Student: The target is ATPase P from Bacillota, with this sequence: MDKVLVYDIPGRGTLEIRHLVLDLNGTIAFQGKIRESTRRLINELSRRVKVYVLTADTRGKAHHLCSSLEAEVCLIEKGREKEGKAEFIREKGSGETIALGNGDNDQLMLEASLLGIVVLGEEGCSVPSLLKADMVVKDVDTALGILLDPDTLKATLRG

The starting design is an 80-residue minibinder: MSEKFKKIKEKAKKIFEDKGLPYEEDENSIMAVIGAMKLFVYDDDGEIFIFLKLGRGYSDEELLEAFKSALKVIDEIENQ

The predicted pose of the binder on its target:
């Protein structure tokens, strides 16, 4: 009950988002680092929605990089990343989930999410993920900022 | 609306008009239709967001063509 983002979209109804799913490398982290601005936005969002970070990185490396994030780090099994990420979305509830990604392994989770956002960060994005996303941002902070402002997202989705 | 956004909005409007792109604006936003995509520029308390929304029901080719056009427009807004 406590952690839900509610967006009342004119003409589309009310969206209730309970899960925010973030890919790690190439999406929120670049060259093994997460910018301070990105960390602050993720942690602010975590007060309003349950935040997950998905990665196939080693458990120790992923937890070290994400140590200051108020997010659940979830390991996806290597060799099954594309399908495993989509299964994660479906298990949480596609209609209550927003996902951010950039790579080829993110395409199915972006498609499965209520709102899939592809990030054209410093590493770029895969064409399949671009085509399956609902939104494209050049900076992950843009996406996170939009999600924190119901009026911004409402205006975007209205038309 | 911030002074930063006011400048960006006027620049974007000129670009959209020069390219014949339909657009709508509000106090804190401007949106242009670029084929199968919509380009948004939004001001939230001085933070400027630029992003694309993909249209539904378009072919992959239509989306990719719109994307190529949209990237050029974004570049002009940000660097021109």

How does it sit on the target?

Tutor: Every structure and outcome here is computed, with nothing measured. The binder's fourth strand pairs with the target's backbone, Leu52 hydrogen-bonding to target Val136 and Leu54 to target Asp134. Binder Phe40, Tyr42, Phe49 and Phe51 cover a surface that includes target Met135, Thr142, Ile146, Thr152 and Thr156. The binder's second helix lies across target Leu120, Leu130 and Leu131.

Student: Hypothetically, would proline in place of Leu52, with arginine in place of Leu54, make this binder worse or better?

Tutor: Far worse, by prediction. The leucines supply the strand pairing and rest against target Val136 and Leu131, and the variant cannot be placed reliably. Proline lacks a backbone amide hydrogen and arginine brings charge to a greasy spot, so either could be responsible. The starting design remains the incumbent, our best so far.

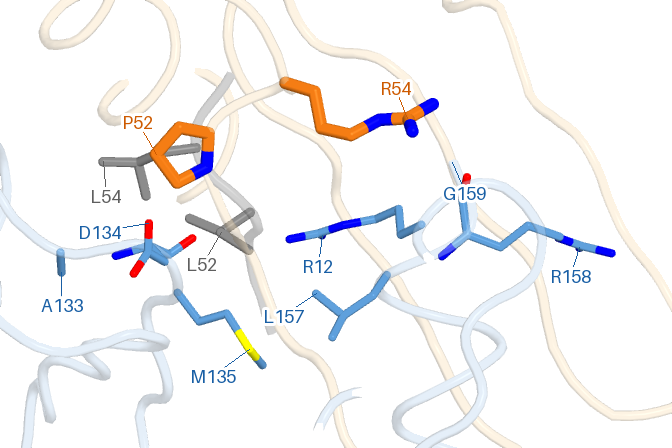
Proline in place of Leu52 and arginine in place of Leu54 are overlaid on the earlier pose near target Asp134 and Met135, with old side chains gray, new ones orange and target residues blue. Each close-up shows one of several predicted models, with close polar atoms joined by dashes; the text goes by what most predictions agree on, which may be fewer bonds.

Student: Is binding lost with tyrosine in place of Lys38 and threonine in place of Leu52?

Tutor: Yes, predicted binding declines sharply. In the incumbent, Lys38 hydrogen-bonds to the backbone of target Gly159 and Leu52 lies against target Val136. No dependable arrangement emerges for the variant. Threonine may cover the valine poorly, but the two edits cannot be separated.

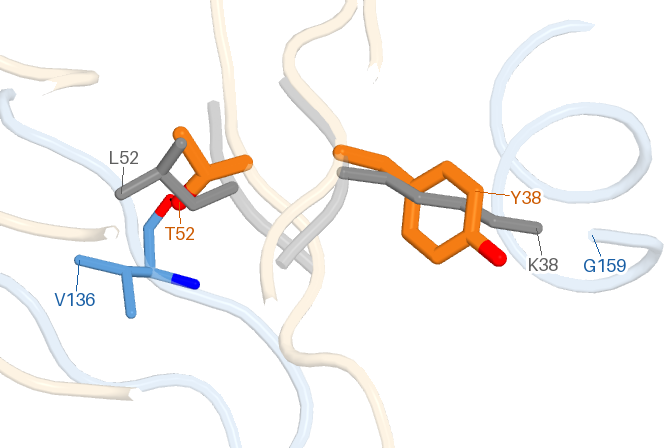
Tyrosine in place of Lys38 and threonine in place of Leu52 appear with target Val136 and Gly159.

Student: Quick sanity check on glutamine in place of Glu78: gain, loss, or wash?

Tutor: A predicted loss. Glu78, on the second helix, forms a salt bridge with target Lys138, and with glutamine the binder's placement becomes uncertain. Glutamine is similar in size but neutral, which suggests that the charge matters.

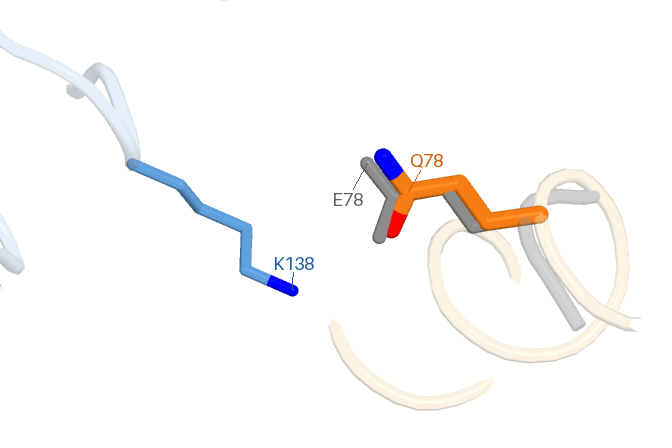
Glutamine in place of Glu78 is overlaid on the earlier pose beside target Lys138.

Student: Does the variant with proline in place of Met1 hold on to the target more tightly?

Tutor: Seemingly yes, and the predicted gain is large. Neither residue makes lasting contact with the target from this terminal loop. Elsewhere, binder Leu54 picks up target Met135 and binder Leu64 picks up target Val127, while Lys38 loses its hydrogen bond and binder Arg56 approaches the like-charged target Arg12. The added packing may help, though the contacts don't explain how proline brings it about. This variant becomes the incumbent.

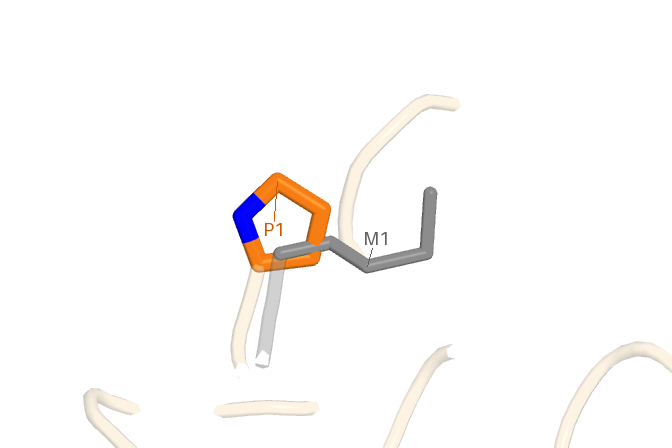
Proline in place of Met1 is shown with no target residue near enough to draw.

Student: Would lysine in place of Leu54 make binding worse or better?

Tutor: Far worse, as modelled. Leucine nestles against target Leu131 and Met135. Lysine keeps the backbone bond to target Asp134 and adds hydrogen bonds to the backbones of target Leu131 and Ala133, but gives up that packing. The polar bonds apparently cannot repay the lost hydrophobic contact.

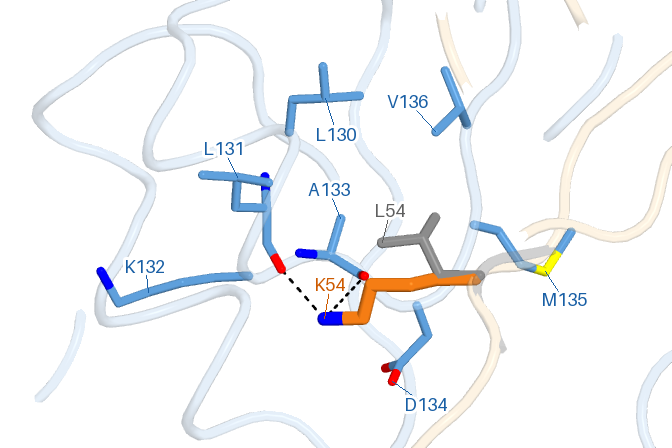
Lysine in place of Leu54 appears with target Leu131, Ala133, Asp134 and Met135.

Student: Is binding lost with tyrosine in place of Phe67?

Tutor: Yes, computed binding falls steeply. Both rings reach from the second helix to target Leu120 and Leu130, so the contacts don't explain the drop. Possibly the added hydroxyl loses its water without finding a partner among the leucines.

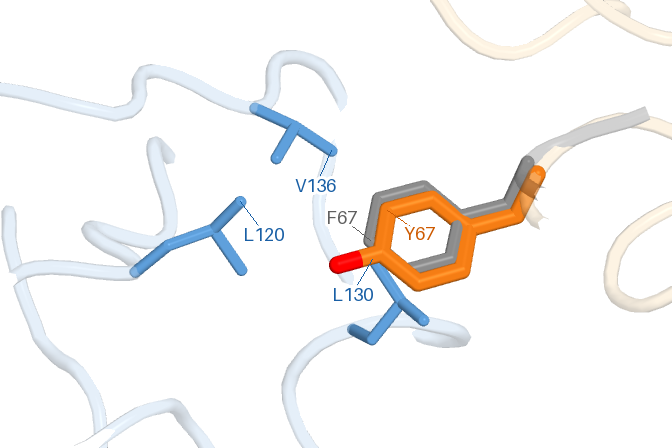
Tyrosine in place of Phe67 appears with target Leu120, Leu130 and Val136.

Student: Phenylalanine in place of Tyr42, together with leucine in place of Phe49: gain, loss, or wash?

Tutor: A predicted gain. On the third strand, Tyr42 touches target Asp151 and Thr152 in the incumbent, whereas phenylalanine touches Thr152 and Ala155. On the fourth, leucine keeps target Thr142 and Ile146 but lets go of Gly145. A less polar ring and a smaller neighbor may fit this helical surface better, though neither can take the credit alone. Both edits join the incumbent.

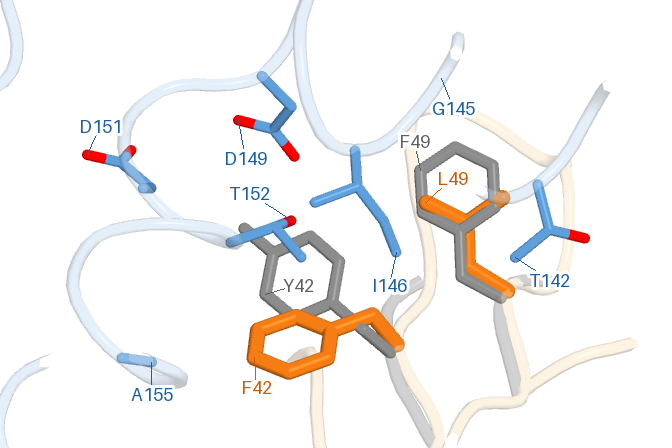
Phenylalanine in place of Tyr42 and leucine in place of Phe49 appear with target Thr142, Ile146, Thr152 and Ala155.

Student: Does arginine in place of Ile74 give a tighter hold?

Tutor: Seemingly not; the modelled grip loosens greatly. Ile74, on the second helix, only grazes target Lys138, and arginine brushes both that lysine and target Leu120. Binder Leu54 also loses target Leu131 and Ala133, and binder Leu64 loses target Val127. A positive charge near the lysine may unsettle the helix.

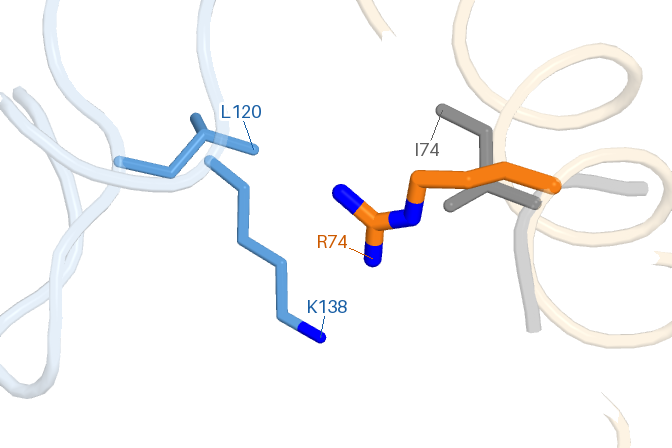
Arginine in place of Ile74 appears with target Leu120 and Lys138.

Student: Hypothetically, would histidine in place of Leu49 be worse or better?

Tutor: Worse, by prediction. Leucine meets target Thr142 and Ile146, while histidine retains only Thr142. Phenylalanine also reaches Ile146 from here, so the polar ring is probably a poorer partner for that isoleucine.

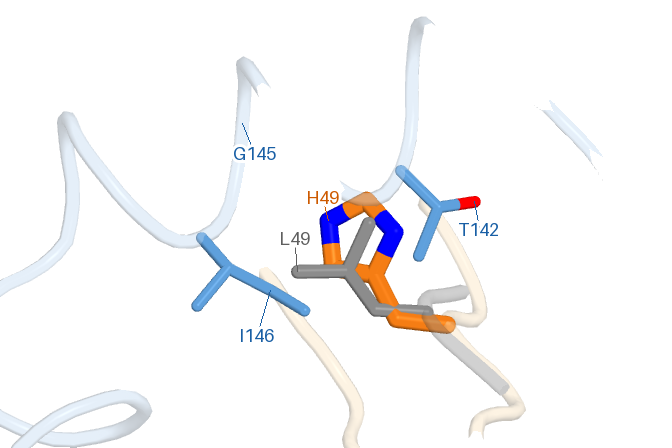
Histidine in place of Leu49 appears with target Thr142, Gly145 and Ile146.

Student: On the current incumbent, is binding lost with lysine in place of Leu54?

Tutor: Yes, predicted binding again declines sharply. Leucine now contacts target Leu131, Ala133, Asp134 and Met135. Lysine makes the same hydrogen bonds as before but packs only against Asp134. Binder Asp44 and Leu64 also lose their packing with target Asp149 and Val127, respectively. The repeat strengthens the case for a nonpolar side chain here.

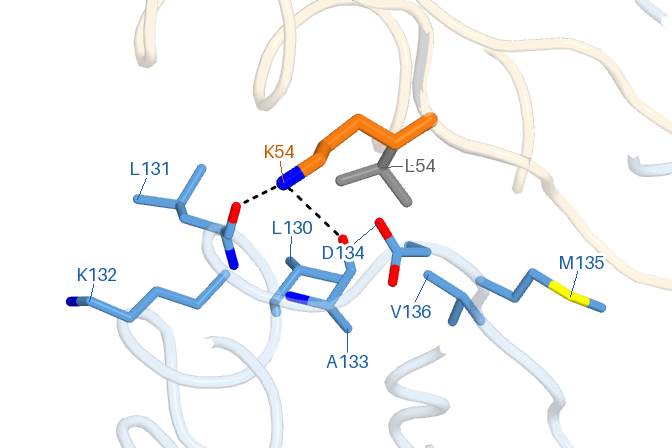
Lysine in place of Leu54 is shown beside the target stretch from Leu130 to Val136.

Student: Quick check on serine in place of Asp44: gain, loss, or wash?

Tutor: A computed gain. Asp44, on the third strand, sits against target Asp149, putting negative charges close together. Serine hydrogen-bonds to that aspartate instead, plausibly trading repulsion for attraction. This edit is carried into the incumbent.

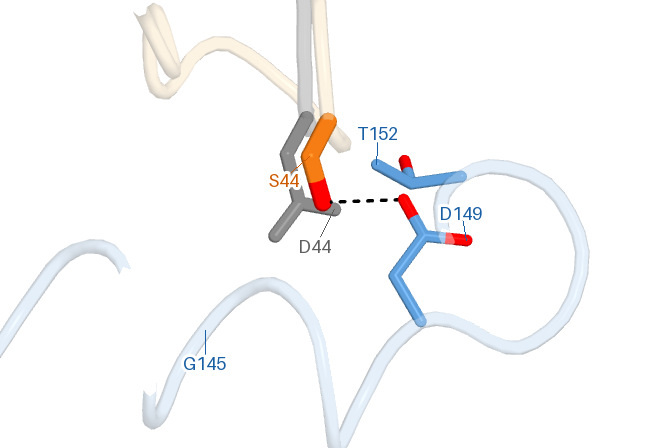
Serine in place of Asp44 appears with target Gly145, Asp149 and Thr152.

Student: Does the variant with asparagine in place of Leu52 hold on more tightly?

Tutor: Seemingly not; its predicted grip is far looser. Leucine's packing and backbone bond with target Val136 disappear, and the binder shifts, with asparagine bonding to the backbone of target Thr156. Binder Lys38 and Phe40 find new contacts, but Phe42, Ser44 and Leu49 lose target Ala155, Asp149 and Thr142, respectively. Leucine likely helps keep the paired strands aligned.

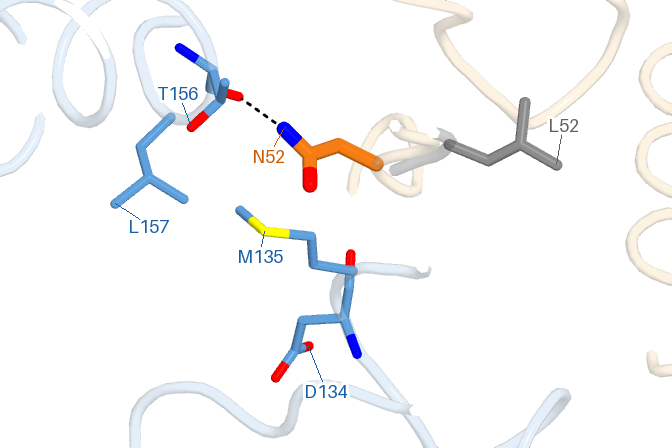
Asparagine in place of Leu52 appears with target Met135 and Thr156, the old binder overlaid on the new pose.

Student: Would valine in place of Phe40, plus lysine in place of Ile74, make the binder worse or better?

Tutor: Far worse, as computed. In the incumbent, Phe40 leans on target Thr156 and Ile74 skims target Lys138. The variant has no trustworthy placement. Valine shortens the reach and lysine, like the earlier arginine, adds positive charge, so either or both may be at fault.

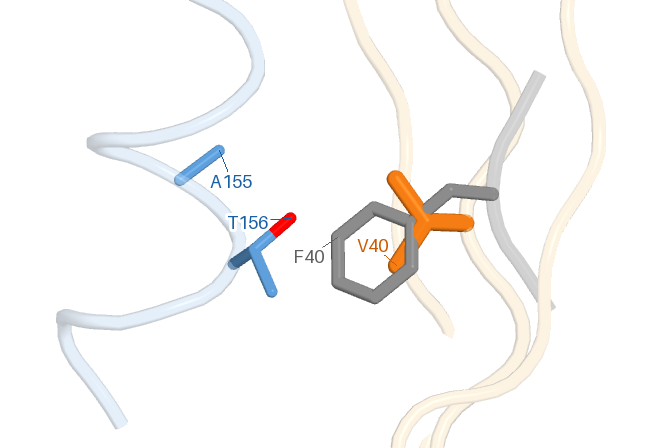
Valine in place of Phe40 appears with target Ala155 and Thr156.

Student: Is binding lost with arginine in place of Phe67?

Tutor: Yes, it is predicted to decline. Arginine keeps target Leu130 but loses Leu120, which binder Leu71 now touches, and binder Leu54 slips off target Leu131 and Ala133. Taken with the tyrosine variant, this suggests that the patch prefers a wholly nonpolar partner.

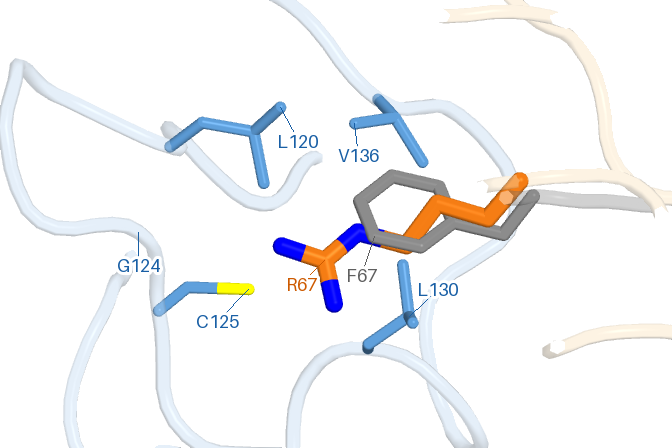
Arginine in place of Phe67 appears with target Leu120, Leu130 and Val136.

Student: Tyrosine in place of Leu54: gain, loss, or wash?

Tutor: A large predicted loss. Leucine fits among target Leu131, Ala133, Asp134 and Met135, whereas the variant settles into no convincing position. With lysine also faring badly, I infer that this site wants something both nonpolar and compact.

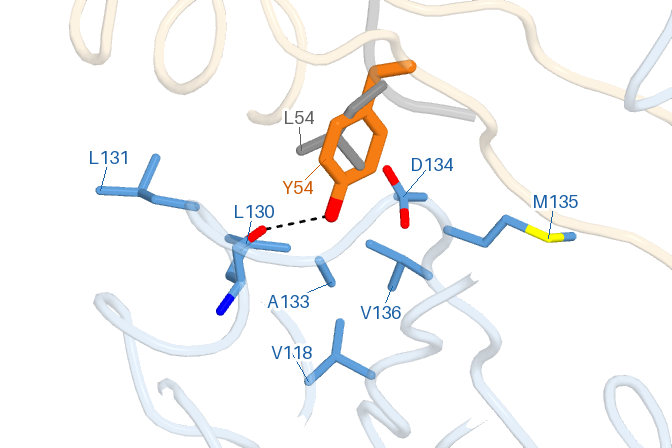
Tyrosine in place of Leu54 appears with target Leu131, Ala133, Asp134 and Met135.

Student: Does valine in place of Asp60 tighten the hold?

Tutor: Seemingly not; the computed grip weakens greatly. Either residue touches target Leu131 from the second helix, but binder Phe51 loses target Thr142, and binder Leu54 loses its packing with target Ala133 and Asp134. The local contact doesn't explain this. Aspartate might support the binder's own helix.

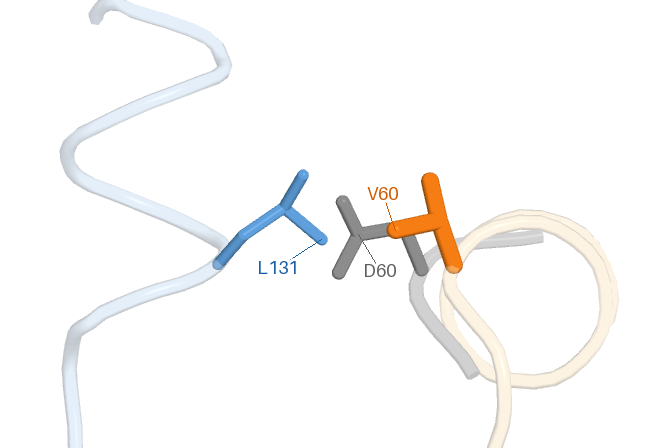
Valine in place of Asp60 appears with target Leu131.

Student: Hypothetically, would tyrosine in place of Phe51, with glutamate in place of Lys53, be worse or better?

Tutor: Neither; predicted binding is about the same. Tyrosine keeps target Met135, Ile146 and Thr156 and adds a hydrogen bond to Thr156, but loses Thr142 and Thr152. Glutamate rests on target Thr156 as lysine does, and binder Ser44 gains packing against target Asp149. The gains and losses may cancel, and the incumbent stays.

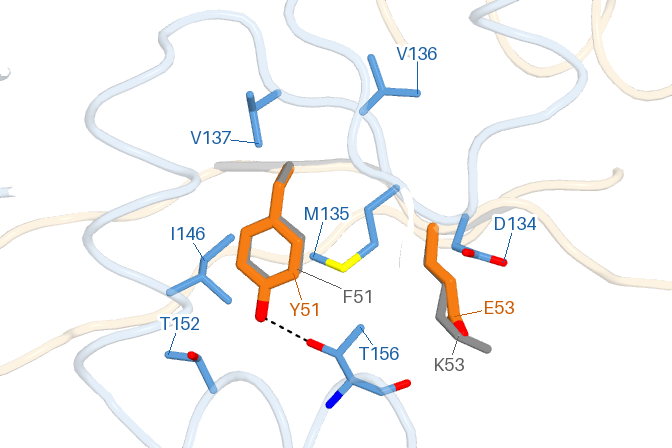
Tyrosine in place of Phe51 and glutamate in place of Lys53 appear with target Met135, Ile146, Thr152 and Thr156.

Student: Which design comes out best overall?

Tutor: The one with proline in place of Met1, phenylalanine in place of Tyr42, serine in place of Asp44 and leucine in place of Phe49. It is predicted to bind far better than the start, with a confidently modelled interface.

Its sequence is: PSEKFKKIKEKAKKIFEDKGLPYEEDENSIMAVIGAMKLFVFDSDGEILIFLKLGRGYSDEELLEAFKSALKVIDEIENQ

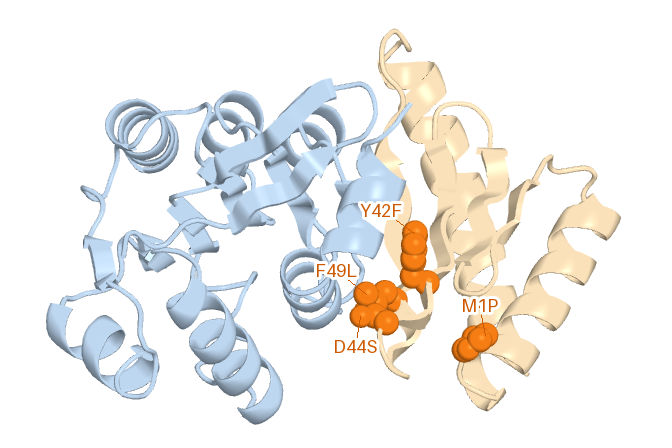
The final complex shows the target in pale blue and the binder in pale orange, with side chains that differ from the start as orange spheres.

Student: So what does this target want from a binder?

Tutor: The predictions favor a strand paired with target Asp134 and Val136, carrying leucines at binder positions 52 and 54. Beside it, they favor nonpolar side chains at 40, 42, 49 and 51, covering the target surface around Ile146, Thr152 and Thr156, although tyrosine at 51 is tolerated alongside glutamate at 53. On the binder's helix, they favor Phe67 against target Leu120 and Leu130, with Leu63 and Leu64 against target Leu131.

Around that core, they favor a small neutral hydrogen-bond donor at binder position 44, facing target Asp149, and a negative charge at 78, facing target Lys138. Binder Pro1 and Asp60 are also preferred, for reasons the contacts leave unclear. They argue against polar or charged replacements at binder positions 49, 52, 54 and 67, even when new hydrogen bonds form, and against placing a like charge near target Asp149 or Lys138.